The target is the mannitol-specific phosphotransferase enzyme IIA component from Erysipelothrix larvae.

Target sequence: MEMEITFQDIELNMAFQTKEDSIRYAGRKLVERGYVVEPYIETMIQRDILTTTYIGNGVAIPHGTDEARDFILKSGIVVLQVPQGIEYNGECATVIFGIAGKNNTHMDILSQIAIVCSNEDNVKRITNAESKEEIIQILNGK

Starting minibinder sequence: SIKRDILPFLKKAVDVYGASPDIEDESYWKGETSISHHTRKSGKSTTYEFSFNENDELITKIYYN

The predicted pose of the binder on its target:
């Protein structure tokens, strides 16, 4: 299974002072890509307050609340590479996937993230990648 | 070993993505080879079953109740 990710979905070499900054950046990128409208960003913050969006192996998946479905224009993801890491509830995230999932597409997205990122070496490869093309290849199982 | 790590990680990702104060959302191991994820909202439920087929491809089956 291959994700439809383009160069415009990826940000290299990011650094953030706080978790909130990283979530808002992912949300702004989702808006810029035409996946969500701006109010989706605040729902991502509201979702994060409930429980962590860190899923292990240095990976976080910030996304909006369930009620935010109406703010999603088109399903998609953005990828933030954070080589120095950013703390998510006591854990260090180096790869952040901002997710806008509509019509069950989120399950395909989560499946592909799991296929790739369940292997810590692949997360290290994404974290250390020097180009967006390299990240796309890793996310497509190469 | 790779497939052994994928399903537990997927279960975590699905549980995190589905977390909500207003939705009943549960993941279960179904034997050793699959995960069932059940969501119930407003009297409707959806079940997602994740497993590997004979070609080692991760597949998702969806059931509406």
């Amino acid at each position: 299974m291959e994700m439809e990710i383009t160069f415009q979905d990826i940000e290299l070499n990011m650094a953030f002072q706080t978790k909130e900054d990283s979530i808002r950046y992912a949300g702004r990128k989702l808006v810029e890509r035409g996946y969500v409208v701006e109010p989706y960003i605040e729902t991502m913050i509201q979702r994060d307050i409930l429980t962590t969006t860190y899923i292990g192996n240095g990976v976080a998946i910030p996304h909006g609340t369930d009620e935010a479905r109406d703010f999603i224009l088109k399903s998609g993801i953005v990828v933030l590479q954070v080589p120095q890491g950013i703390e998510y509830n006591g854990e260090c995230a180096t790869v952040i996937f901002g997710i806008a999932g509509k019509n069950n597409t989120h399950m395909d997205i989560l499946s592909q993230i799991a296929i790739v990122c369940s292997n810590e070496d692949n997360v290290k490869r994404i974290t250390n990648a020097e180009s967006k093309e390299e990240i796309i290849q890793i996310l497509n199982g190469k | 070993s790779i497939k052994r790590d994928i399903l537990p990680f997927l279960k975590k990702a699905v549980d995190v993505y589905g977390a909500s104060p207003d939705i009943e959302d549960e993941s279960y191991w179904k034997g050793e080879t699959s995960i069932s994820h059940h969501t119930r909202k407003s009297g409707k439920s959806t079940t997602y079953e994740f497993s590997f087929n004979e070609n080692d491809e991760l597949i998702t089956k969806i059931y509406y109740n």

All structures and shifts in binding described here come from prediction, not measurement.

## Mutant 1: P21G+D22A+H37L

In the binder, loop residue P21 rests on target L50, its neighbour D22 has no stable contact, and H37 in strand 2 grazes target M107. Due to these changes, the predicted interaction is undermined, so the starting design remains the parent sequence.

G21 and A22 only brush target D66, and L37 only brushes target M107 and S111. Binder L10 also shifts off target L110 and A114. Trading rigid proline for flexible glycine may loosen the loop, though no single change can be blamed.

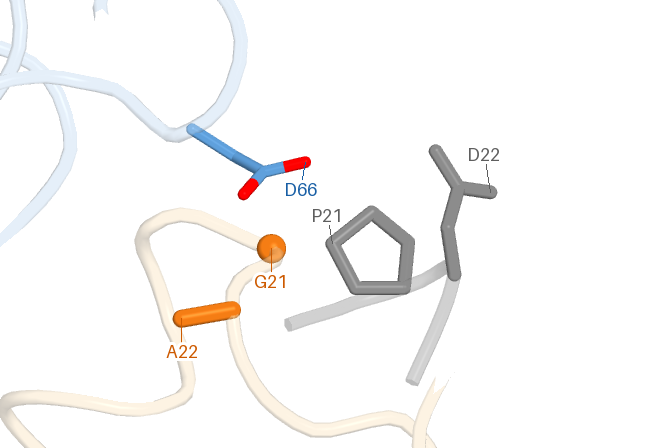
P21G and D22A near target D66, with the old binder laid onto the new pose; old side chains are gray, new ones orange and target residues blue. These views use one predicted model apiece and draw its polar contacts as dashes; only those that persist from model to model count as bonds in the text.

## Mutant 2: F9W

Binder F9, in helix 1, lies between target loop residues I55, G56 and N57 and target A114, C117 and S118. What F9W does to predicted binding is weaken it.

Tryptophan reaches target V59 and I113 but gives up N57. The likely lesson is that its double ring is too bulky to sit comfortably here.

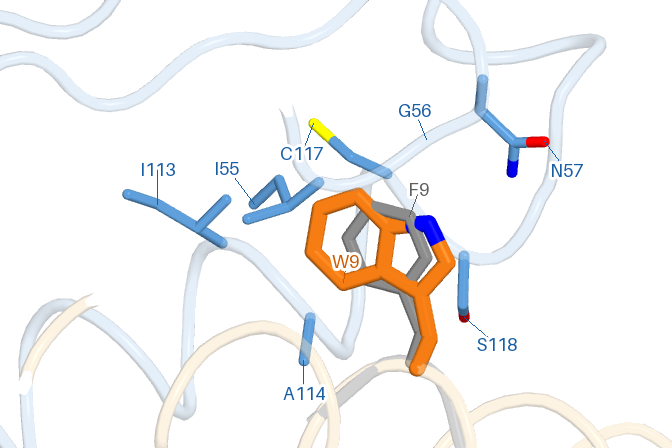
F9W with target I55, G56, N57, I113, A114, C117 and S118.

## Mutant 3: L10I

L10, in binder helix 1, sits against the target helix at L110 and A114. In the model, the L10I change seems to hurt badly.

I10 keeps target A114 but loses L110, and binder I6 and P21 lose packing too. Isoleucine has the same atoms as leucine but branches next to the backbone, which suggests that this position depends on shape as well as hydrophobicity.

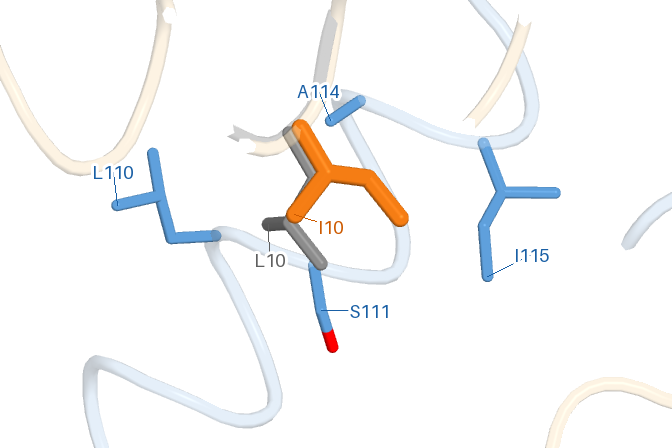
L10I with target L110, S111, A114 and I115.

## Mutant 4: I6M

One helical turn earlier, binder I6 contacts target A114 and I115. I6M leaves the design a much weaker binder, according to the prediction.

Methionine abandons both partners for target S118, and binder L10 loses target L110. A long, flexible side chain probably holds this end of the helix in place less well than a compact, branched one.

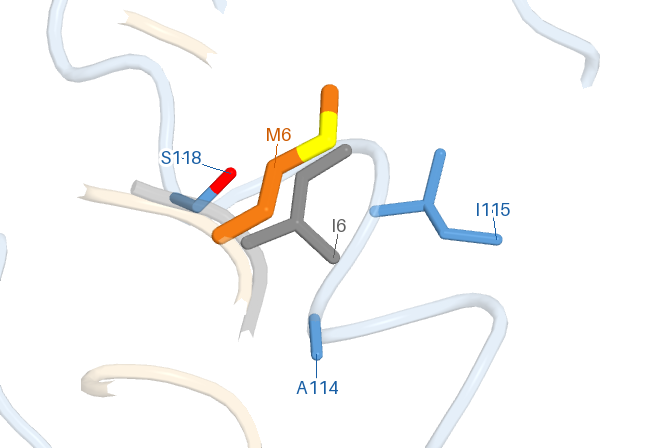
I6M with target A114, I115 and S118.

## Mutant 5: A19V+D22K

In the binder loop, A19 lightly touches target R47, L50 and T51, while D22 has no lasting partner. The prediction raises a flag on A19V+D22K: a possible large loss of affinity.

The mutant cannot be placed reliably on the target, so there are no new contacts to interpret. Crowding at position 19 or the charge reversal at 22 could be responsible.

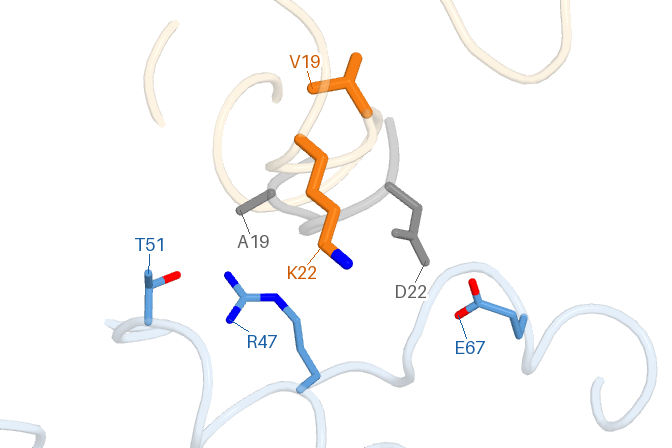
A19V and D22K near target R47, T51 and E67, with the mutant laid onto the earlier design's pose.

## Mutant 6: E32D

Binder E32 sits in a loop and makes no consistent contact with the target. E32D appears to improve computed binding, and it enters the parent sequence.

D32 has no stable target contact either. Elsewhere, binder R40 replaces K41 in a salt bridge to target D66, binder T60 meets target M107, and binder Y48 lets go of target N104. The shorter side chain may act indirectly through the fold, but its own contacts do not explain the gain.

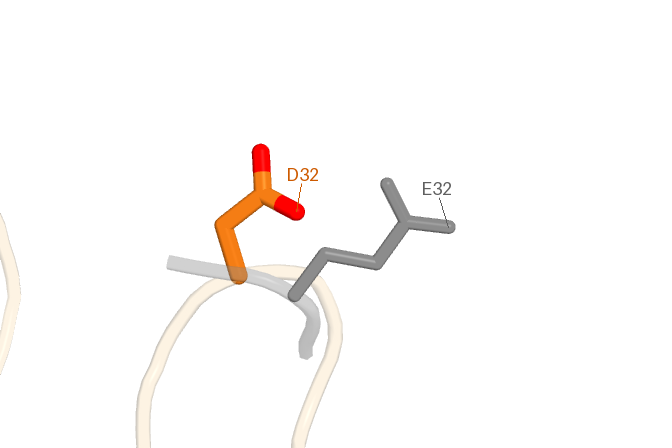
E32D, with no target residue close enough to be drawn.

## Mutant 7: P8Q+I35F+H37Y

P8 lies in binder helix 1, and I35 and H37 in strand 2; none steadily touches the target in the parent sequence. Due to P8Q+I35F+H37Y, the modelled interaction is reinforced, and all three changes are carried forward.

Of the three, only Y37 reaches the target, leaning on M107. Binder L10 adds target S111, and the salt bridge to target D66 returns to binder K41. Aromatic rings pair well with methionine, and removing a proline may steady the helix, but the contributions cannot be separated.

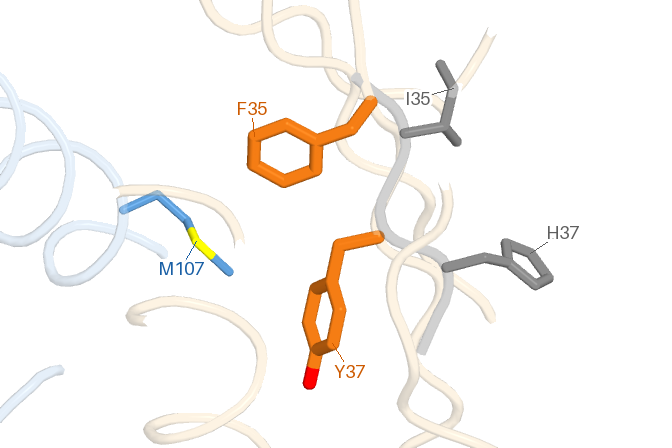
H37Y and I35F with target M107, the old binder laid onto the new pose.

## Mutant 8: F9Y

Binder F9 now touches target I55, G56, N57, V59, A114, C117 and S118. What F9Y does to predicted binding is leave it about as is, and the parent sequence keeps F9.

Tyrosine retains most of the packing, loses target V59 and forms a hydrogen bond to the backbone of target G56. That bond may merely repay the cost of taking the hydroxyl out of water.

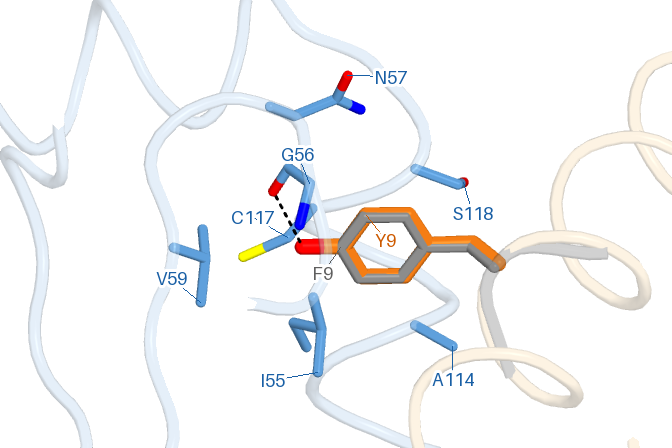
F9Y with target I55, G56, N57, V59, A114, C117 and S118.

## Mutant 9: L10F+A13V+I62L

In binder helix 1, L10 contacts target L110, S111 and A114, and A13 contacts target I55. Binder I62, in strand 4, skims target N104. This combination seems to hurt predicted binding severely.

F10 keeps the same partners, V13 adds target L110, and L62 has no stable contact. However, binder I6 loses target A114 and binder F50 loses target M107. Extra bulk under the helix may prop the surfaces apart.

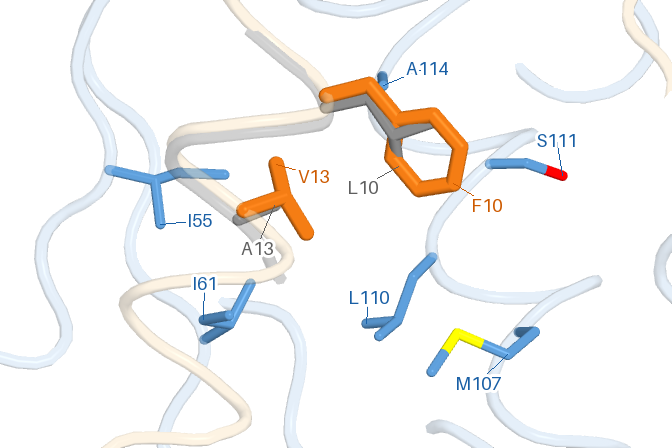
L10F and A13V with target I55, I61, M107, L110, S111 and A114.

## Mutant 10: F9A+A13I+Y48H

Binder F9 spans the target's I55 loop and A114 helix, and A13 touches target I55. Binder Y48, in strand 3, hydrogen-bonds to target N104 and rests on N104 and M107. F9A+A13I+Y48H is predicted to leave a far weaker binder.

A9 retains only target A114 and S118, and H48 only target M107. I13 adds target L110, I113 and A114, while other helix contacts fall away. Filling space at position 13 apparently does not compensate for the losses at 9 and 48, and may itself do harm.

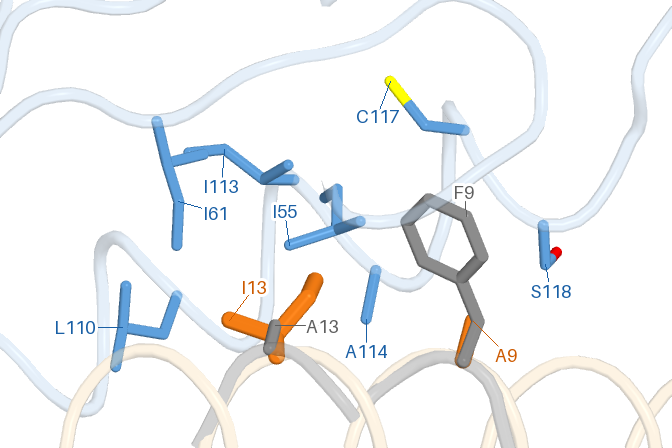
F9A and A13I with target I55, I61, L110, I113, A114, C117 and S118.

## Mutant 11: K12R+S36L+Y37I

K12, in binder helix 1, lies along target I55. In binder strand 2, S36 has no regular target partner and Y37 contacts target M107. The flag on K12R+S36L+Y37I is a possible loss of predicted affinity.

R12 exchanges packing for a hydrogen bond to the backbone of target I55, and neither L36 nor I37 engages the target. Lost nonpolar contact at either site is a plausible cause.

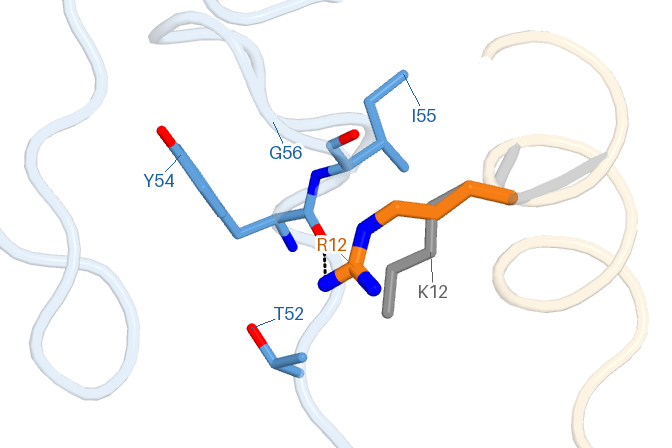
K12R with target T52, Y54, I55 and G56.

## Mutant 12: I6V

Binder I6 still rests on target A114 and I115. I6V appears to have essentially no effect on computed binding, so I6 stays.

Valine keeps both partners despite being one carbon smaller. Taken with I6M, this suggests that a compact side chain branching near the backbone matters more here than length.

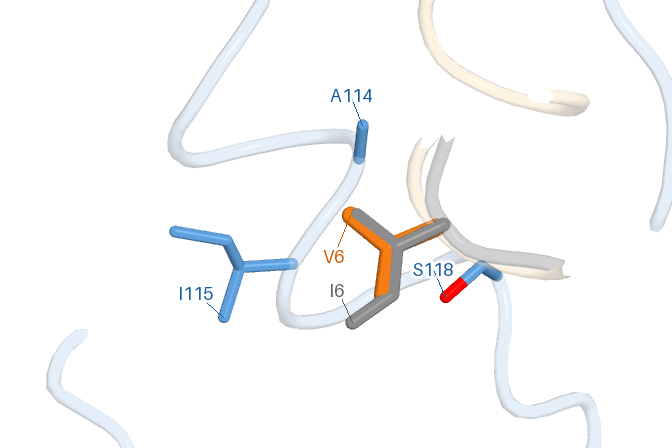
I6V with target A114, I115 and S118.

## Mutant 13: L10V+Y17M+D25N

Binder L10 contacts target L110, S111 and A114. Farther along the helix, Y17 nestles among target I61, H63, I99, H106 and L110, and its backbone hydrogen-bonds to H63. Binder D25, in strand 1, has no stable contact. Due to these changes, the interaction is expected to be undermined.

V10 reaches only target A114, echoing L10I. M17 preserves the backbone bond and most of the packing but loses target I61, and N25 stays unengaged. Poorer filling at positions 10 and 17 may account for the decline.

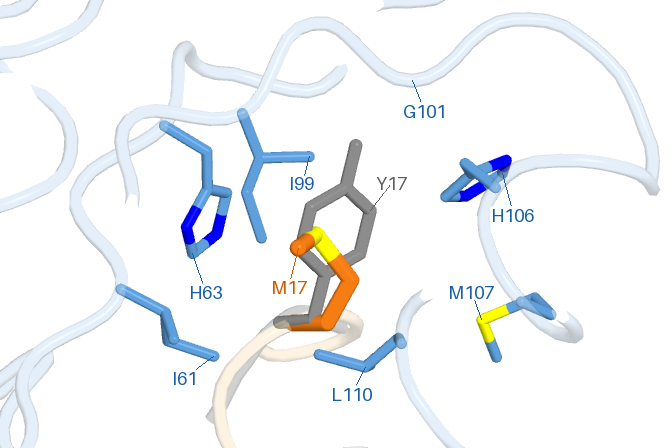
Y17M with target I61, H63, I99, G101, H106, M107 and L110.

## Mutant 14: A13M+V16Q+P21Y

Binder A13 touches target I55, and binder P21 touches target L50. V16, in binder helix 1, fits against target T53, I55 and I61, with a backbone hydrogen bond to target R47. What A13M+V16Q+P21Y does to modelled binding is weaken it.

M13 spreads onto target I61, L110, I113 and A114. Q16 adds hydrogen bonds to the backbone of target T52 and Y54 but loses I61. Meanwhile Y21 leaves target L50, and binder Y17 loses target I61 and its bond to H63. The new contacts seem to come at the expense of established ones.

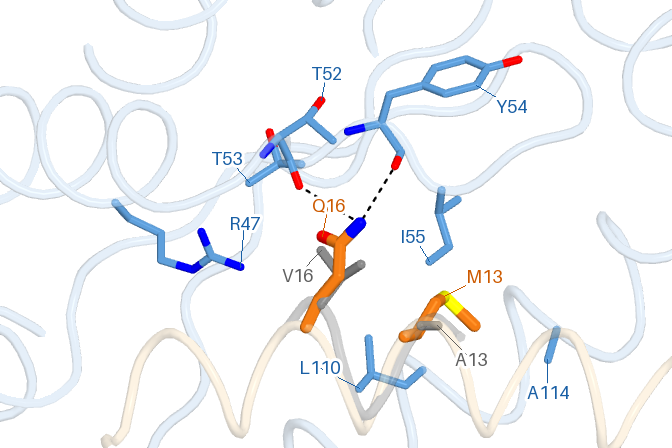
V16Q and A13M with target R47, T52, T53, Y54, I55, L110 and A114.

## Mutant 15: A13Y+S20V

Binder A13 sits on target I55, and binder loop residue S20 is just within reach of target L50 and D66. The A13Y+S20V pair seems to hurt predicted binding greatly.

Y13 trades target I55 for I61, L110 and A114, while V20 makes no lasting contact. Binder L10 loses target L110 and S111, and binder I6 loses target A114. The large ring probably displaces its neighbours along the helix.

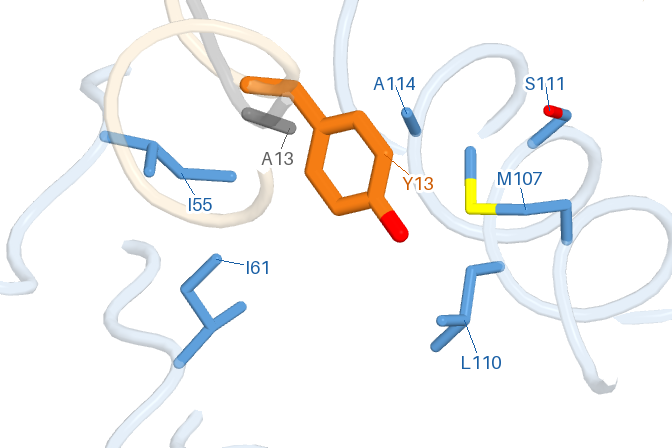
A13Y with target I55, I61, M107, L110, S111 and A114.

## Mutant 16: D5N+K12R+A19L

In binder helix 1, D5 grazes target S118 and K12 lies on target I55. Binder A19 has only faint contact with target R47, L50 and T51. The model flags D5N+K12R+A19L for a possible affinity loss.

N5 remains marginal, R12 again swaps packing for a bond to the backbone of target I55, and L19 settles against target R47, L50 and T51. Both mutants containing K12R decline, which makes it a suspect, although leucine may also suit this partly polar patch poorly.

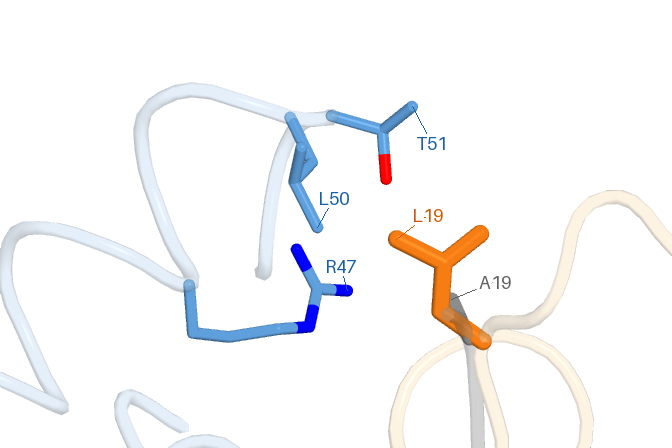
A19L with target R47, L50 and T51.

## Mutant 17: L7M+F9L

In binder helix 1, L7 has no stable target contact, while F9 touches target I55, G56, N57, V59, A114, C117 and S118. L7M+F9L appears to improve predicted binding, and both changes are kept.

L9 gives up target N57 and V59 but retains the rest, M7 stays off the interface, and binder I23 contacts target D66. Leucine may fill the site with less crowding than a ring, although an indirect effect of M7 cannot be excluded.

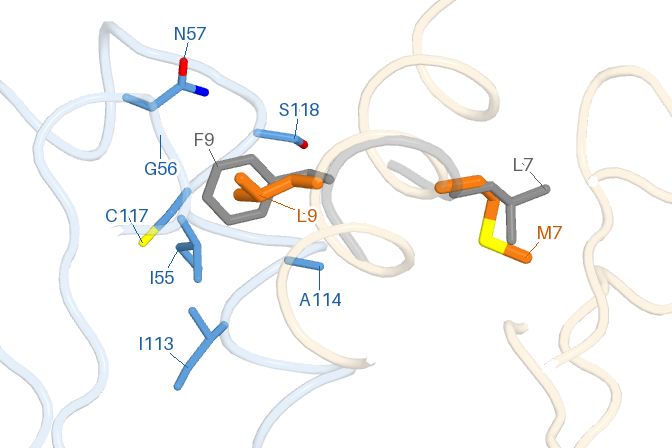
F9L and L7M with target I55, G56, N57, I113, A114, C117 and S118.

## The resulting design

The best design is mutant 17, which carries L7M+P8Q+F9L+E32D+I35F+H37Y relative to the start. It is predicted to bind far better than the starting design, and its interface is modelled with confidence.

Final sequence: SIKRDIMQLLKKAVDVYGASPDIEDESYWKGDTSFSYHTRKSGKSTTYEFSFNENDELITKIYYN

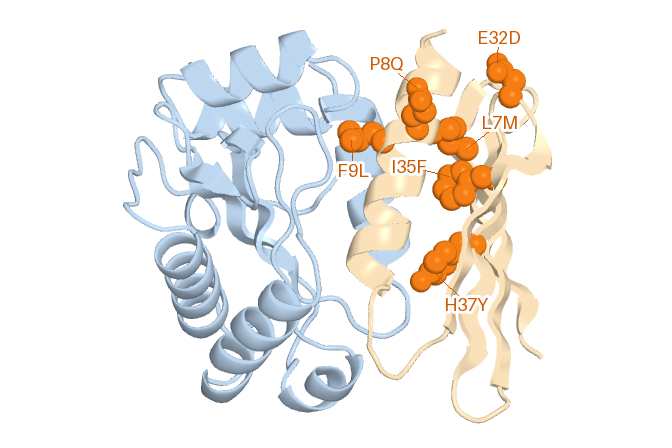
The whole final complex, with the target pale blue, the binder pale orange and the side chains that differ from the start as orange spheres.

## What this target wants from a binder

The predictions favor a closely fitted hydrophobic face on binder helix 1, set against the target's I55 loop and its helix from H106 to C117. Binder position 6 suits isoleucine or valine against target A114 and I115, and position 10 suits leucine, which reaches target L110. Position 9 accepts phenylalanine or tyrosine and holds leucine in the best design. I6M, F9W and L10I each lower predicted binding on their own.

The remaining preferences are less certain because they rest on combined changes. Every mutant that enlarges binder A13 fares worse, so a small residue is favored there. The predictions also support keeping binder K12 and V16 against target I55, binder Y17 in the pocket around target H63, and the backbone hydrogen bonds from positions 16 and 17 to target R47 and H63.

Around the helix, the best design places binder aromatics Y37, Y48 and F50 against target M107. Binder Y48 and Y64 hydrogen-bond to target N104, and binder K41 pairs with target D66. Mutants that alter the binder loop from A19 to D22 all decline, whereas E32D helps without touching the target. Overall, the predictions favor preserving the fit of the helix and avoiding bulk or new hydrogen bonds that cost existing packing.